Student: What is the target?

Tutor: A sigma factor-like helix-turn-helix DNA-binding protein from Shouchella clausii, possibly just one domain of it. The site is mostly helical, mixing charged and hydrophobic side chains.

Student: The target sequence is: MRIEDALSVLTENEKEIFLMHYARNLSLGQIAKYRNVKKTSVQNQLERAKRKIREQTSCSLFAFAG

The starting binder, a nanobody numbered sequentially along its chain, is: EVKLVESGGGLVQPGGSLRLSCAASGSISRFFHMGWYRQTPGKQRDLVADINVGGRILYGDSVKGRFTISRDNTKNTVYLQMNSLKPEDTAVYYCYGLLRSAAQYWGQGTQVTVSS

Structure prediction before any mutation:
Amino acid sequence: MRIEDALSVLTENEKEIFLMHYARNLSLGQIAKYRNVKKTSVQNQLERAKRKIREQTSCSLFAFAG
Amino acid sequence: EVKLVESGGGLVQPGGSLRLSCAASGSISRFFHMGWYRQTPGKQRDLVADINVGGRILYGDSVKGRFTISRDNTKNTVYLQMNSLKPEDTAVYYCYGLLRSAAQYWGQGTQVTVSS
């Protein structure tokens, strides 16, 4: 799976935050200043983005003991 | 494939000014983010300035108030106006572009030297 396909499940805000942090190596504080929001909002959106990507790559109910 | 070409680097006295240009081989409206990083030997690249497709700007703390990023969509060029230059601004300056696909493009770099 290409990174582009994995990112397709993200909203525009989630994608920007994800790429600024992981591709551009910007801190959560820098991103928060850039977007004029609280750092916790950036953290929450980043965690949501990570969860969506994880779910996109998890293929089935067989993935674990569940 | 998009190419980014920097120009405008060189040797300048402390307190002087330089204007860097970054010409793109295609429309810069395709980039989600464009901007400038700089690197000194033995260190990681530091953010200098970033501008997103909507015009929102972020500067590195050490250059805020002295440097100005701008873009000209008709010339497919991003500029960095550097004023009040200091010896610590000496570095190789790289233009970069980021697509929404996460693809990153980097120029080859242009040397800026501020000598006393």

Tutor: Every structure and binding outcome here is computed, not measured. Each step edits the best design so far, called the reference.

Student: First comes A to G at position 102, in the binder's CDR3, where alanine grazes the target's I3, L7 and L19. What is the expected outcome?

Tutor: Likely comparable to the reference, which stays. Glycine still brushes L7 and L19, so the methyl group seems to contribute little.

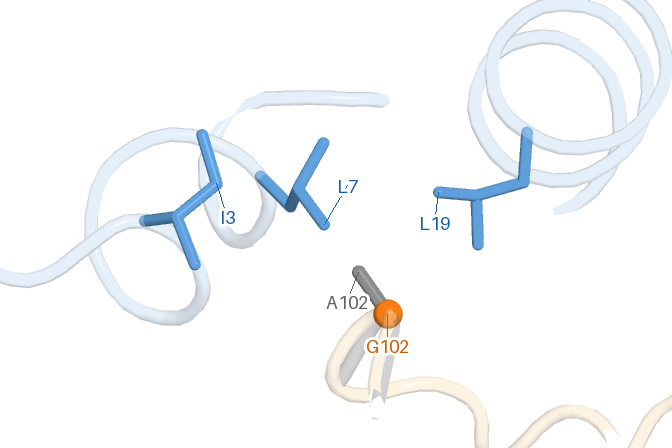
A to G at position 102 near I3, L7 and L19, with old side chains gray, new ones orange and target residues blue. Only one of the repeated predictions is pictured each time, with dashes for its possible hydrogen bonds; a bond that most other predictions lack is treated as absent in the text.

Student: Next are F to Y at position 32 in CDR1, and D to E at 50 and R to M at 56 in CDR2. F32 rests against the target's K15, E16 and L19, D50 forms a salt bridge with its R24, and R56 lies against its Y34. Does the binder become less sticky?

Tutor: Yes, far less in the prediction, so we discard these. No reliable pose emerges, and no single edit can be blamed.

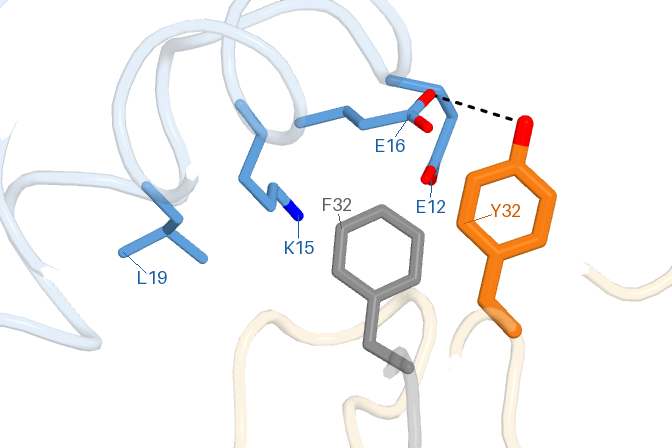
F to Y at position 32, with the target's E12, K15, E16 and L19.

Student: Is binding gained or reduced with S to T at position 101, a CDR3 residue touching the target's E4?

Tutor: Neither; predicted binding is about unchanged, and serine stays. Threonine, also small and polar, keeps the E4 contact. The binder's D50 loses its bridge to R24, which this local edit doesn't readily explain.

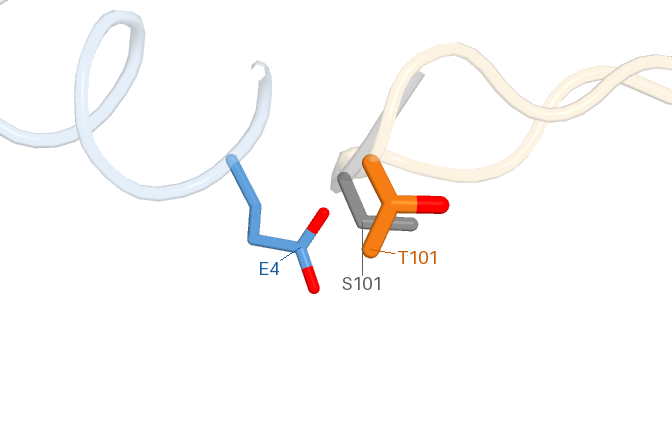
S to T at position 101, beside the target's E4.

Student: What do you expect from A to Y at position 102, where alanine skims the target's I3, L7 and L19?

Tutor: Likely much weaker than the reference, with no dependable pose, so alanine remains. Since glycine is tolerated, there is probably too little room for a ring.

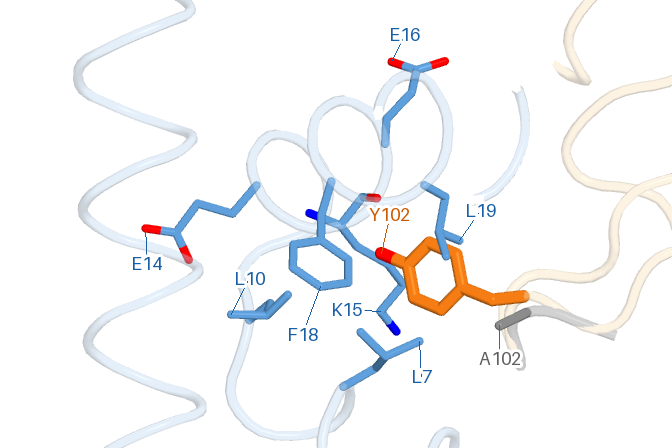
A to Y at position 102, overlaid on the earlier pose near the target's L7, K15, F18 and L19.

Student: With F to W at position 32, against the target's K15, E16 and L19, does the binder lose stickiness?

Tutor: No, it is predicted to be stickier, and becomes the reference. Tryptophan meets the same residues, its broader ring probably covering more of the leucine and the charged side chains' carbon stems. Elsewhere, the binder's L58 reaches Q30, A102 settles against L19, and the R100 backbone hydrogen-bonds to K15.

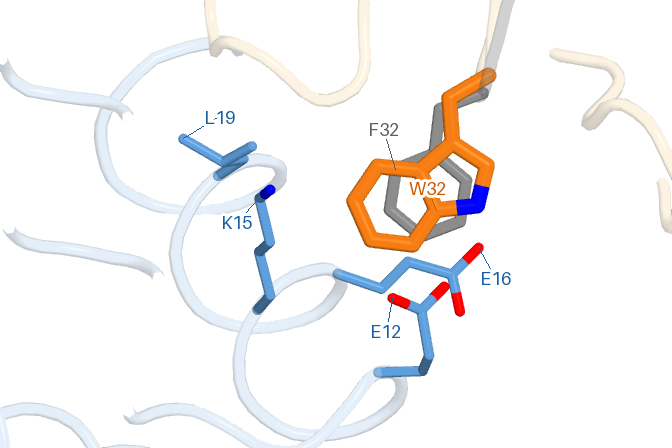
F to W at position 32, with the target's E12, K15, E16 and L19.

Student: In CDR2, take D to Y at position 50, N to P at 52 and I to L at 57. D50 pairs with the target's R24, N52 hydrogen-bonds to its E16 and Y34, and I57 grazes Y34. Gained or reduced?

Tutor: Sharply reduced in the prediction, without a credible pose, so none is kept. Losing the charge or constraining the loop with proline could each contribute.

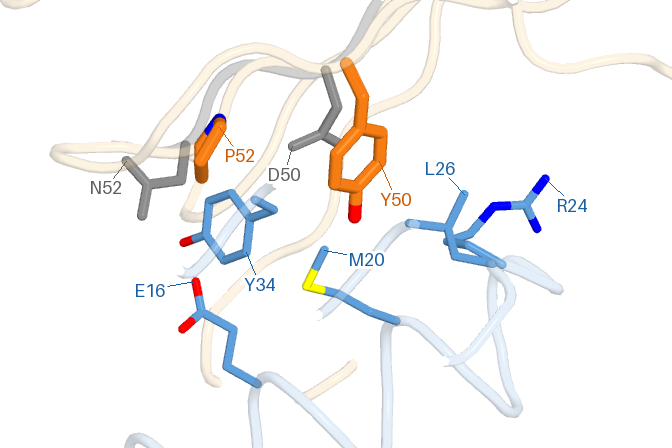
D to Y at position 50 and N to P at 52, with the target's E16, R24 and Y34.

Student: What is the forecast for R to T at position 56, L to I at 98 and S to D at 101? R56 touches the target's Y34, L98 in CDR3 its L19 and R24, and S101 its E4.

Tutor: Likely severely impaired, so the reference stands. The pose is unresolved. An aspartate near E4 might be repelled, but the three effects can't be separated.

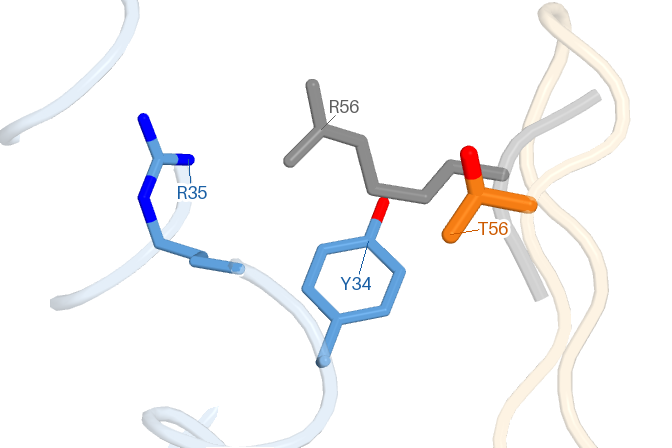
R to T at position 56, beside the target's Y34 and R35.

Student: Consider L to M at position 98, S to T at 101 and A to G at 102. L98 meets the target's L19 and R24, S101 its E4, and A102 its I3 and L19. Less sticky?

Tutor: No, stickier as modelled, and all three carry forward. M98 and T101 keep their predecessors' partners, while G102 only brushes L19. Flexible methionine may fit better. The other two edits were individually neutral on the starting design, but that doesn't isolate methionine's effect here.

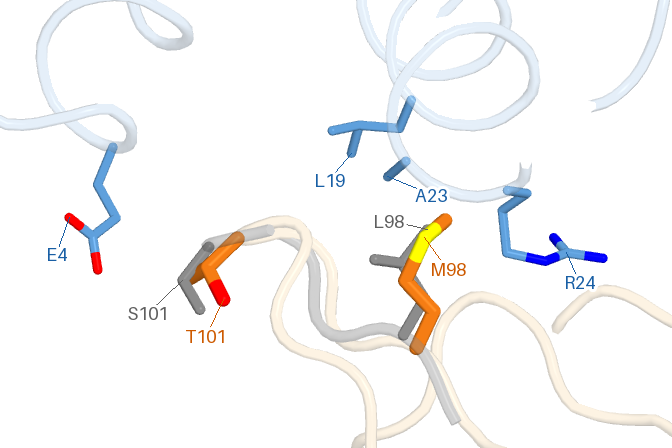
L to M at position 98 and S to T at 101, with the target's E4, L19, A23 and R24.

Student: Is binding gained or reduced with R to F at position 56, which leans on the target's Y34?

Tutor: Greatly reduced, by prediction, so arginine stays. Phenylalanine still touches Y34, so the contacts don't explain the drop. Arginine's charge or reach may matter.

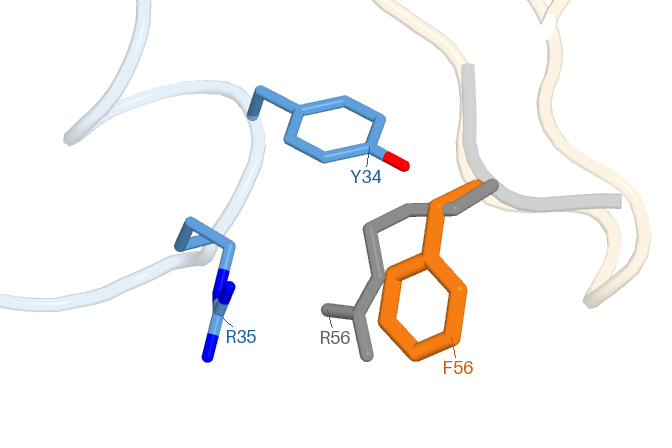
R to F at position 56, beside the target's Y34 and R35.

Student: What is expected of D to T at position 50, the salt-bridge partner of the target's R24?

Tutor: Likely far below the reference, with no trustworthy pose, and aspartate is retained. Neutral, branched threonine probably leaves R24's charge poorly compensated.

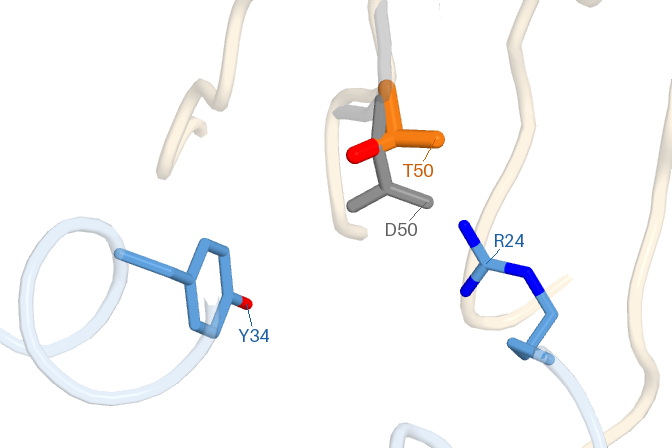
D to T at position 50, overlaid on the earlier pose with the target's R24 and Y34.

Student: Now N to H at position 52, L to W at 58 and Q to V at 104. N52 hydrogen-bonds to the target's E16 and Y34, L58 in CDR2 touches its Q30 and Y34, and Q104 in CDR3 hydrogen-bonds to its A23 backbone. Does stickiness fall?

Tutor: Yes, steeply in the prediction, and we drop the set. No convincing pose is found. Crowding around Y34 and valine's lack of a polar group are both possible causes.

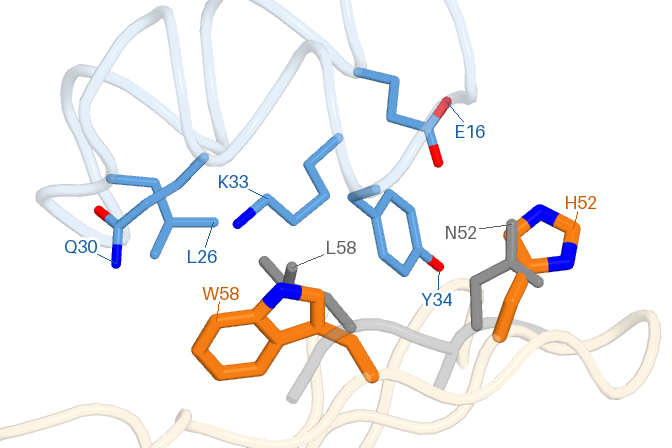
L to W at position 58 and N to H at 52, with the target's E16, Q30 and Y34.

Student: Take W to Y at position 32, R to V at 56 and R to E at 100. W32 covers the target's K15, E16 and L19, R56 meets its Y34, and R100 in CDR3 forms a salt bridge with its E12 and a backbone hydrogen bond to K15. Gained or reduced?

Tutor: Predicted binding is heavily reduced and the pose uncertain, so the reference holds. Glutamate could repel E12, though the other edits may share responsibility.

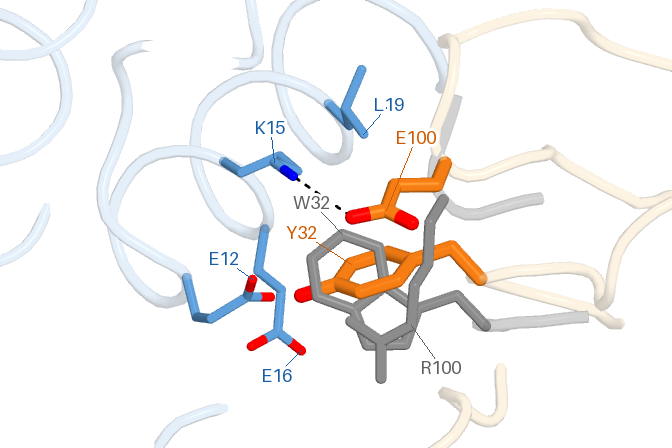
W to Y at position 32 and R to E at 100, with the target's E12, K15, E16 and L19.

Student: What is the outlook for M to I at position 98, against the target's L19 and R24?

Tutor: Likely badly impaired, with no reliable placement, so methionine stays. Leucine and methionine both fit, suggesting that isoleucine's branch next to the backbone is the wrong shape.

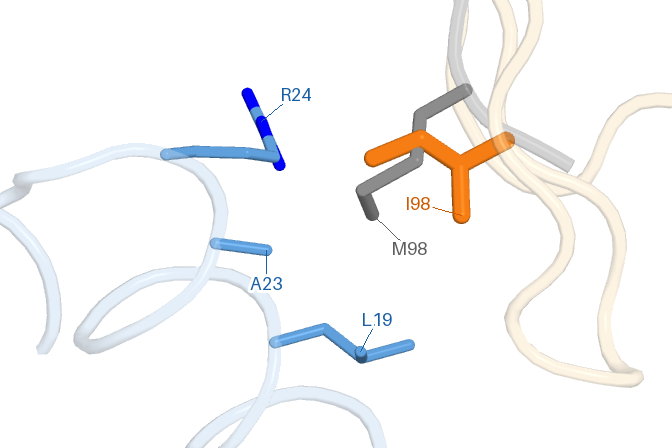
M to I at position 98, with the target's L19, A23 and R24.

Student: Does W to F at position 32, over the target's K15, E16 and L19, make the binder less sticky?

Tutor: Yes, the prediction is weaker, so tryptophan stays. Phenylalanine holds only E16, and the binder loses its L58 contact with Q30 and R100 backbone bond to K15. The larger ring seems to help seat other residues too.

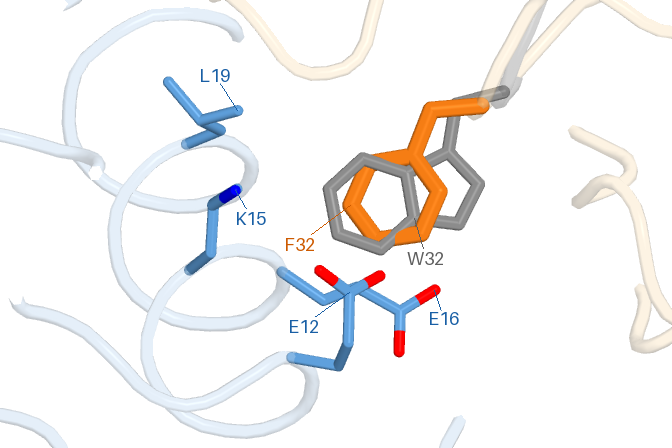
W to F at position 32, with the target's E12, K15, E16 and L19.

Student: Is binding gained or reduced with L to F at position 58, which touches the target's Q30 and Y34?

Tutor: Strongly reduced as computed, without a dependable pose, so we keep leucine. A rigid aromatic ring may be too bulky here.

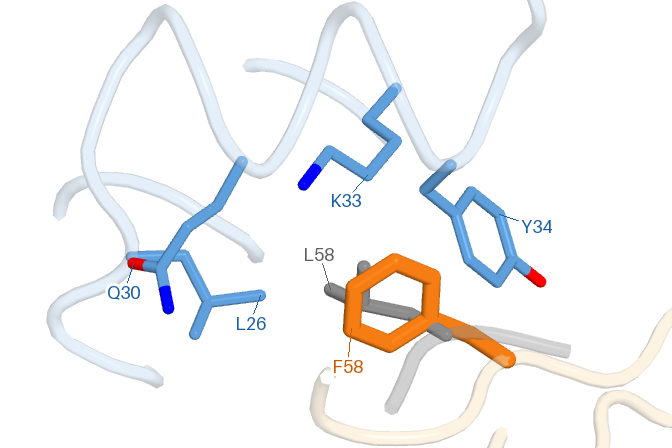
L to F at position 58, with the target's L26, Q30, K33 and Y34.

Student: What do you expect from N to S at position 52, which hydrogen-bonds to the target's E16 and Y34?

Tutor: Likely on a par with the reference, which is unchanged. Serine keeps the bond to Y34 but not to E16, suggesting the latter is dispensable.

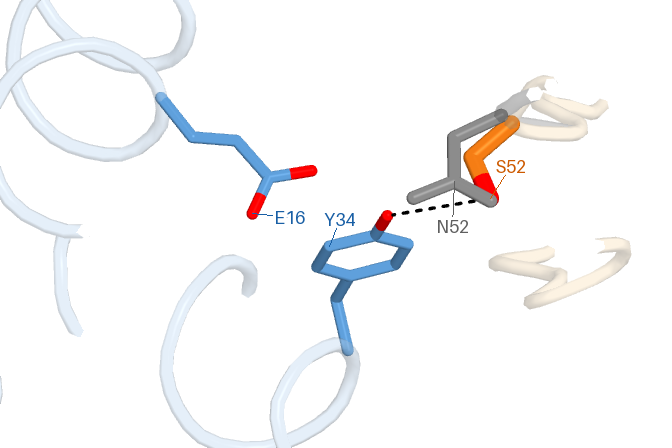
N to S at position 52, with the target's E16 and Y34.

Student: Consider H to V at position 33 in CDR1. Histidine hydrogen-bonds to the target's E16 and lies against its M20 and Y34. Less sticky?

Tutor: Yes, far less by prediction, with no settled pose, so histidine remains. Valine's side chain can't hydrogen-bond and probably can't span those residues.

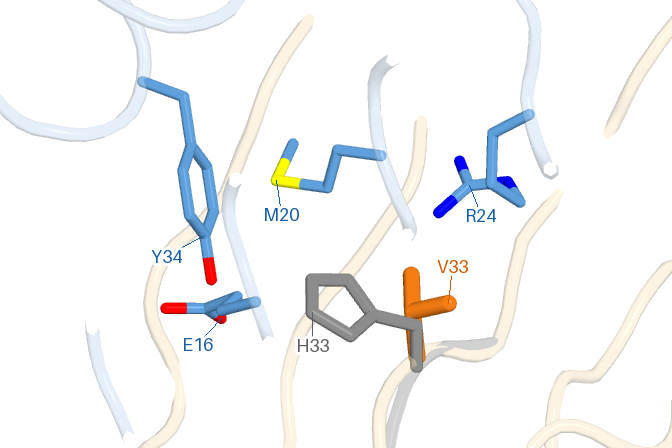
H to V at position 33, overlaid on the earlier pose with the target's E16, M20, R24 and Y34.

Student: Is binding gained or reduced with Y to D at position 96, where CDR3's tyrosine touches and hydrogen-bonds to the target's R24?

Tutor: Gained in the prediction, making this the reference. Aspartate forms a salt bridge with R24, and the binder's H33 now touches that arginine too. A complementary charge seems to suit it better than a neutral ring.

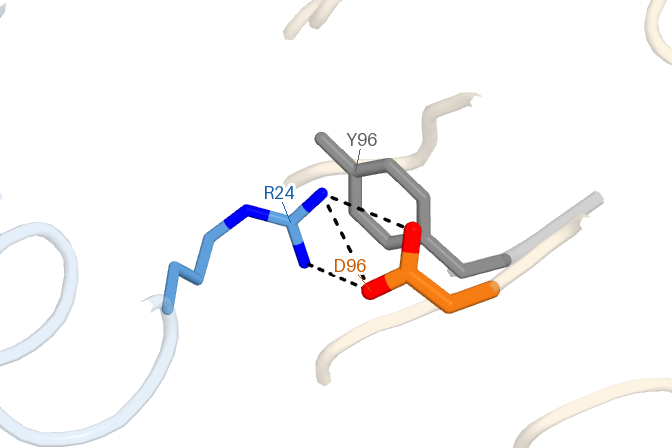
Y to D at position 96, beside the target's R24.

Student: What is expected from H to K at position 33, R to D at 56 and D to Q at 96? H33 contacts the target's E16, M20, R24 and Y34, R56 rests on Y34 and hydrogen-bonds to its backbone, and D96 pairs with R24.

Tutor: Likely much worse than the reference, with no credible pose, so these are rejected. Adding a positive charge near R24 while removing a negative one could hurt, but no edit is isolated.

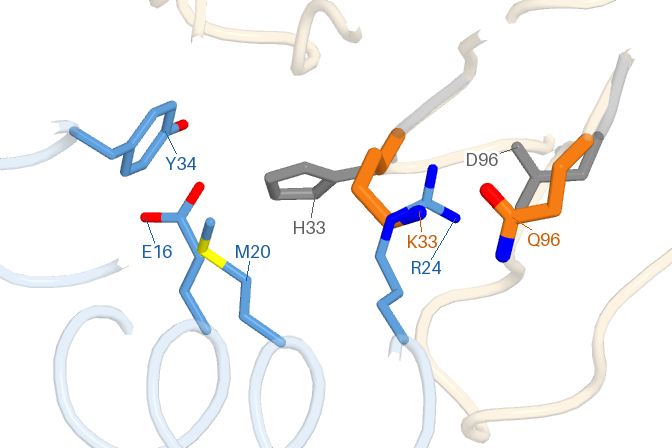
H to K at position 33 and D to Q at 96, overlaid on the earlier pose with the target's E16, M20, R24 and Y34.

Student: Which design is best overall?

Tutor: The one carrying W32, D96, M98, T101 and G102. It is predicted to bind far better than the start, with moderate confidence in the interface.

Its sequence is: EVKLVESGGGLVQPGGSLRLSCAASGSISRFWHMGWYRQTPGKQRDLVADINVGGRILYGDSVKGRFTISRDNTKNTVYLQMNSLKPEDTAVYYCDGMLRTGAQYWGQGTQVTVSS

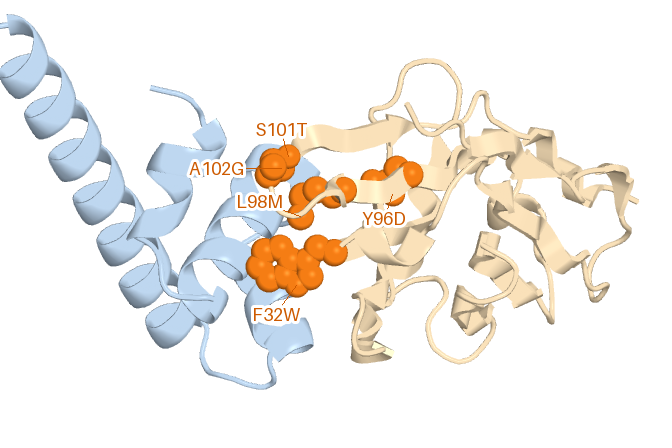
The final complex, target pale blue and binder pale orange, with side chains differing from the start as orange spheres.

Student: So what does this target want from a binder?

Tutor: The predictions favor aspartates at binder positions 50 and 96 around the target's R24, tryptophan at 32 over K15, E16 and L19, and histidine at 33 spanning E16, M20 and Y34. They favor methionine, or perhaps leucine, at 98 against L19 and R24. Around the target's Y34, they prefer arginine at 56, leucine at 58 and a small polar residue at 52.

The binder's Y37, L47, D61, R100 and Q104 also make modelled contacts, though none is tested alone. Position 101 accepts serine or threonine, and 102 alanine or glycine. The predictions argue against tyrosine at 102, phenylalanine at 56 or 58, and side chains that branch next to the backbone at 33, 50 or 98.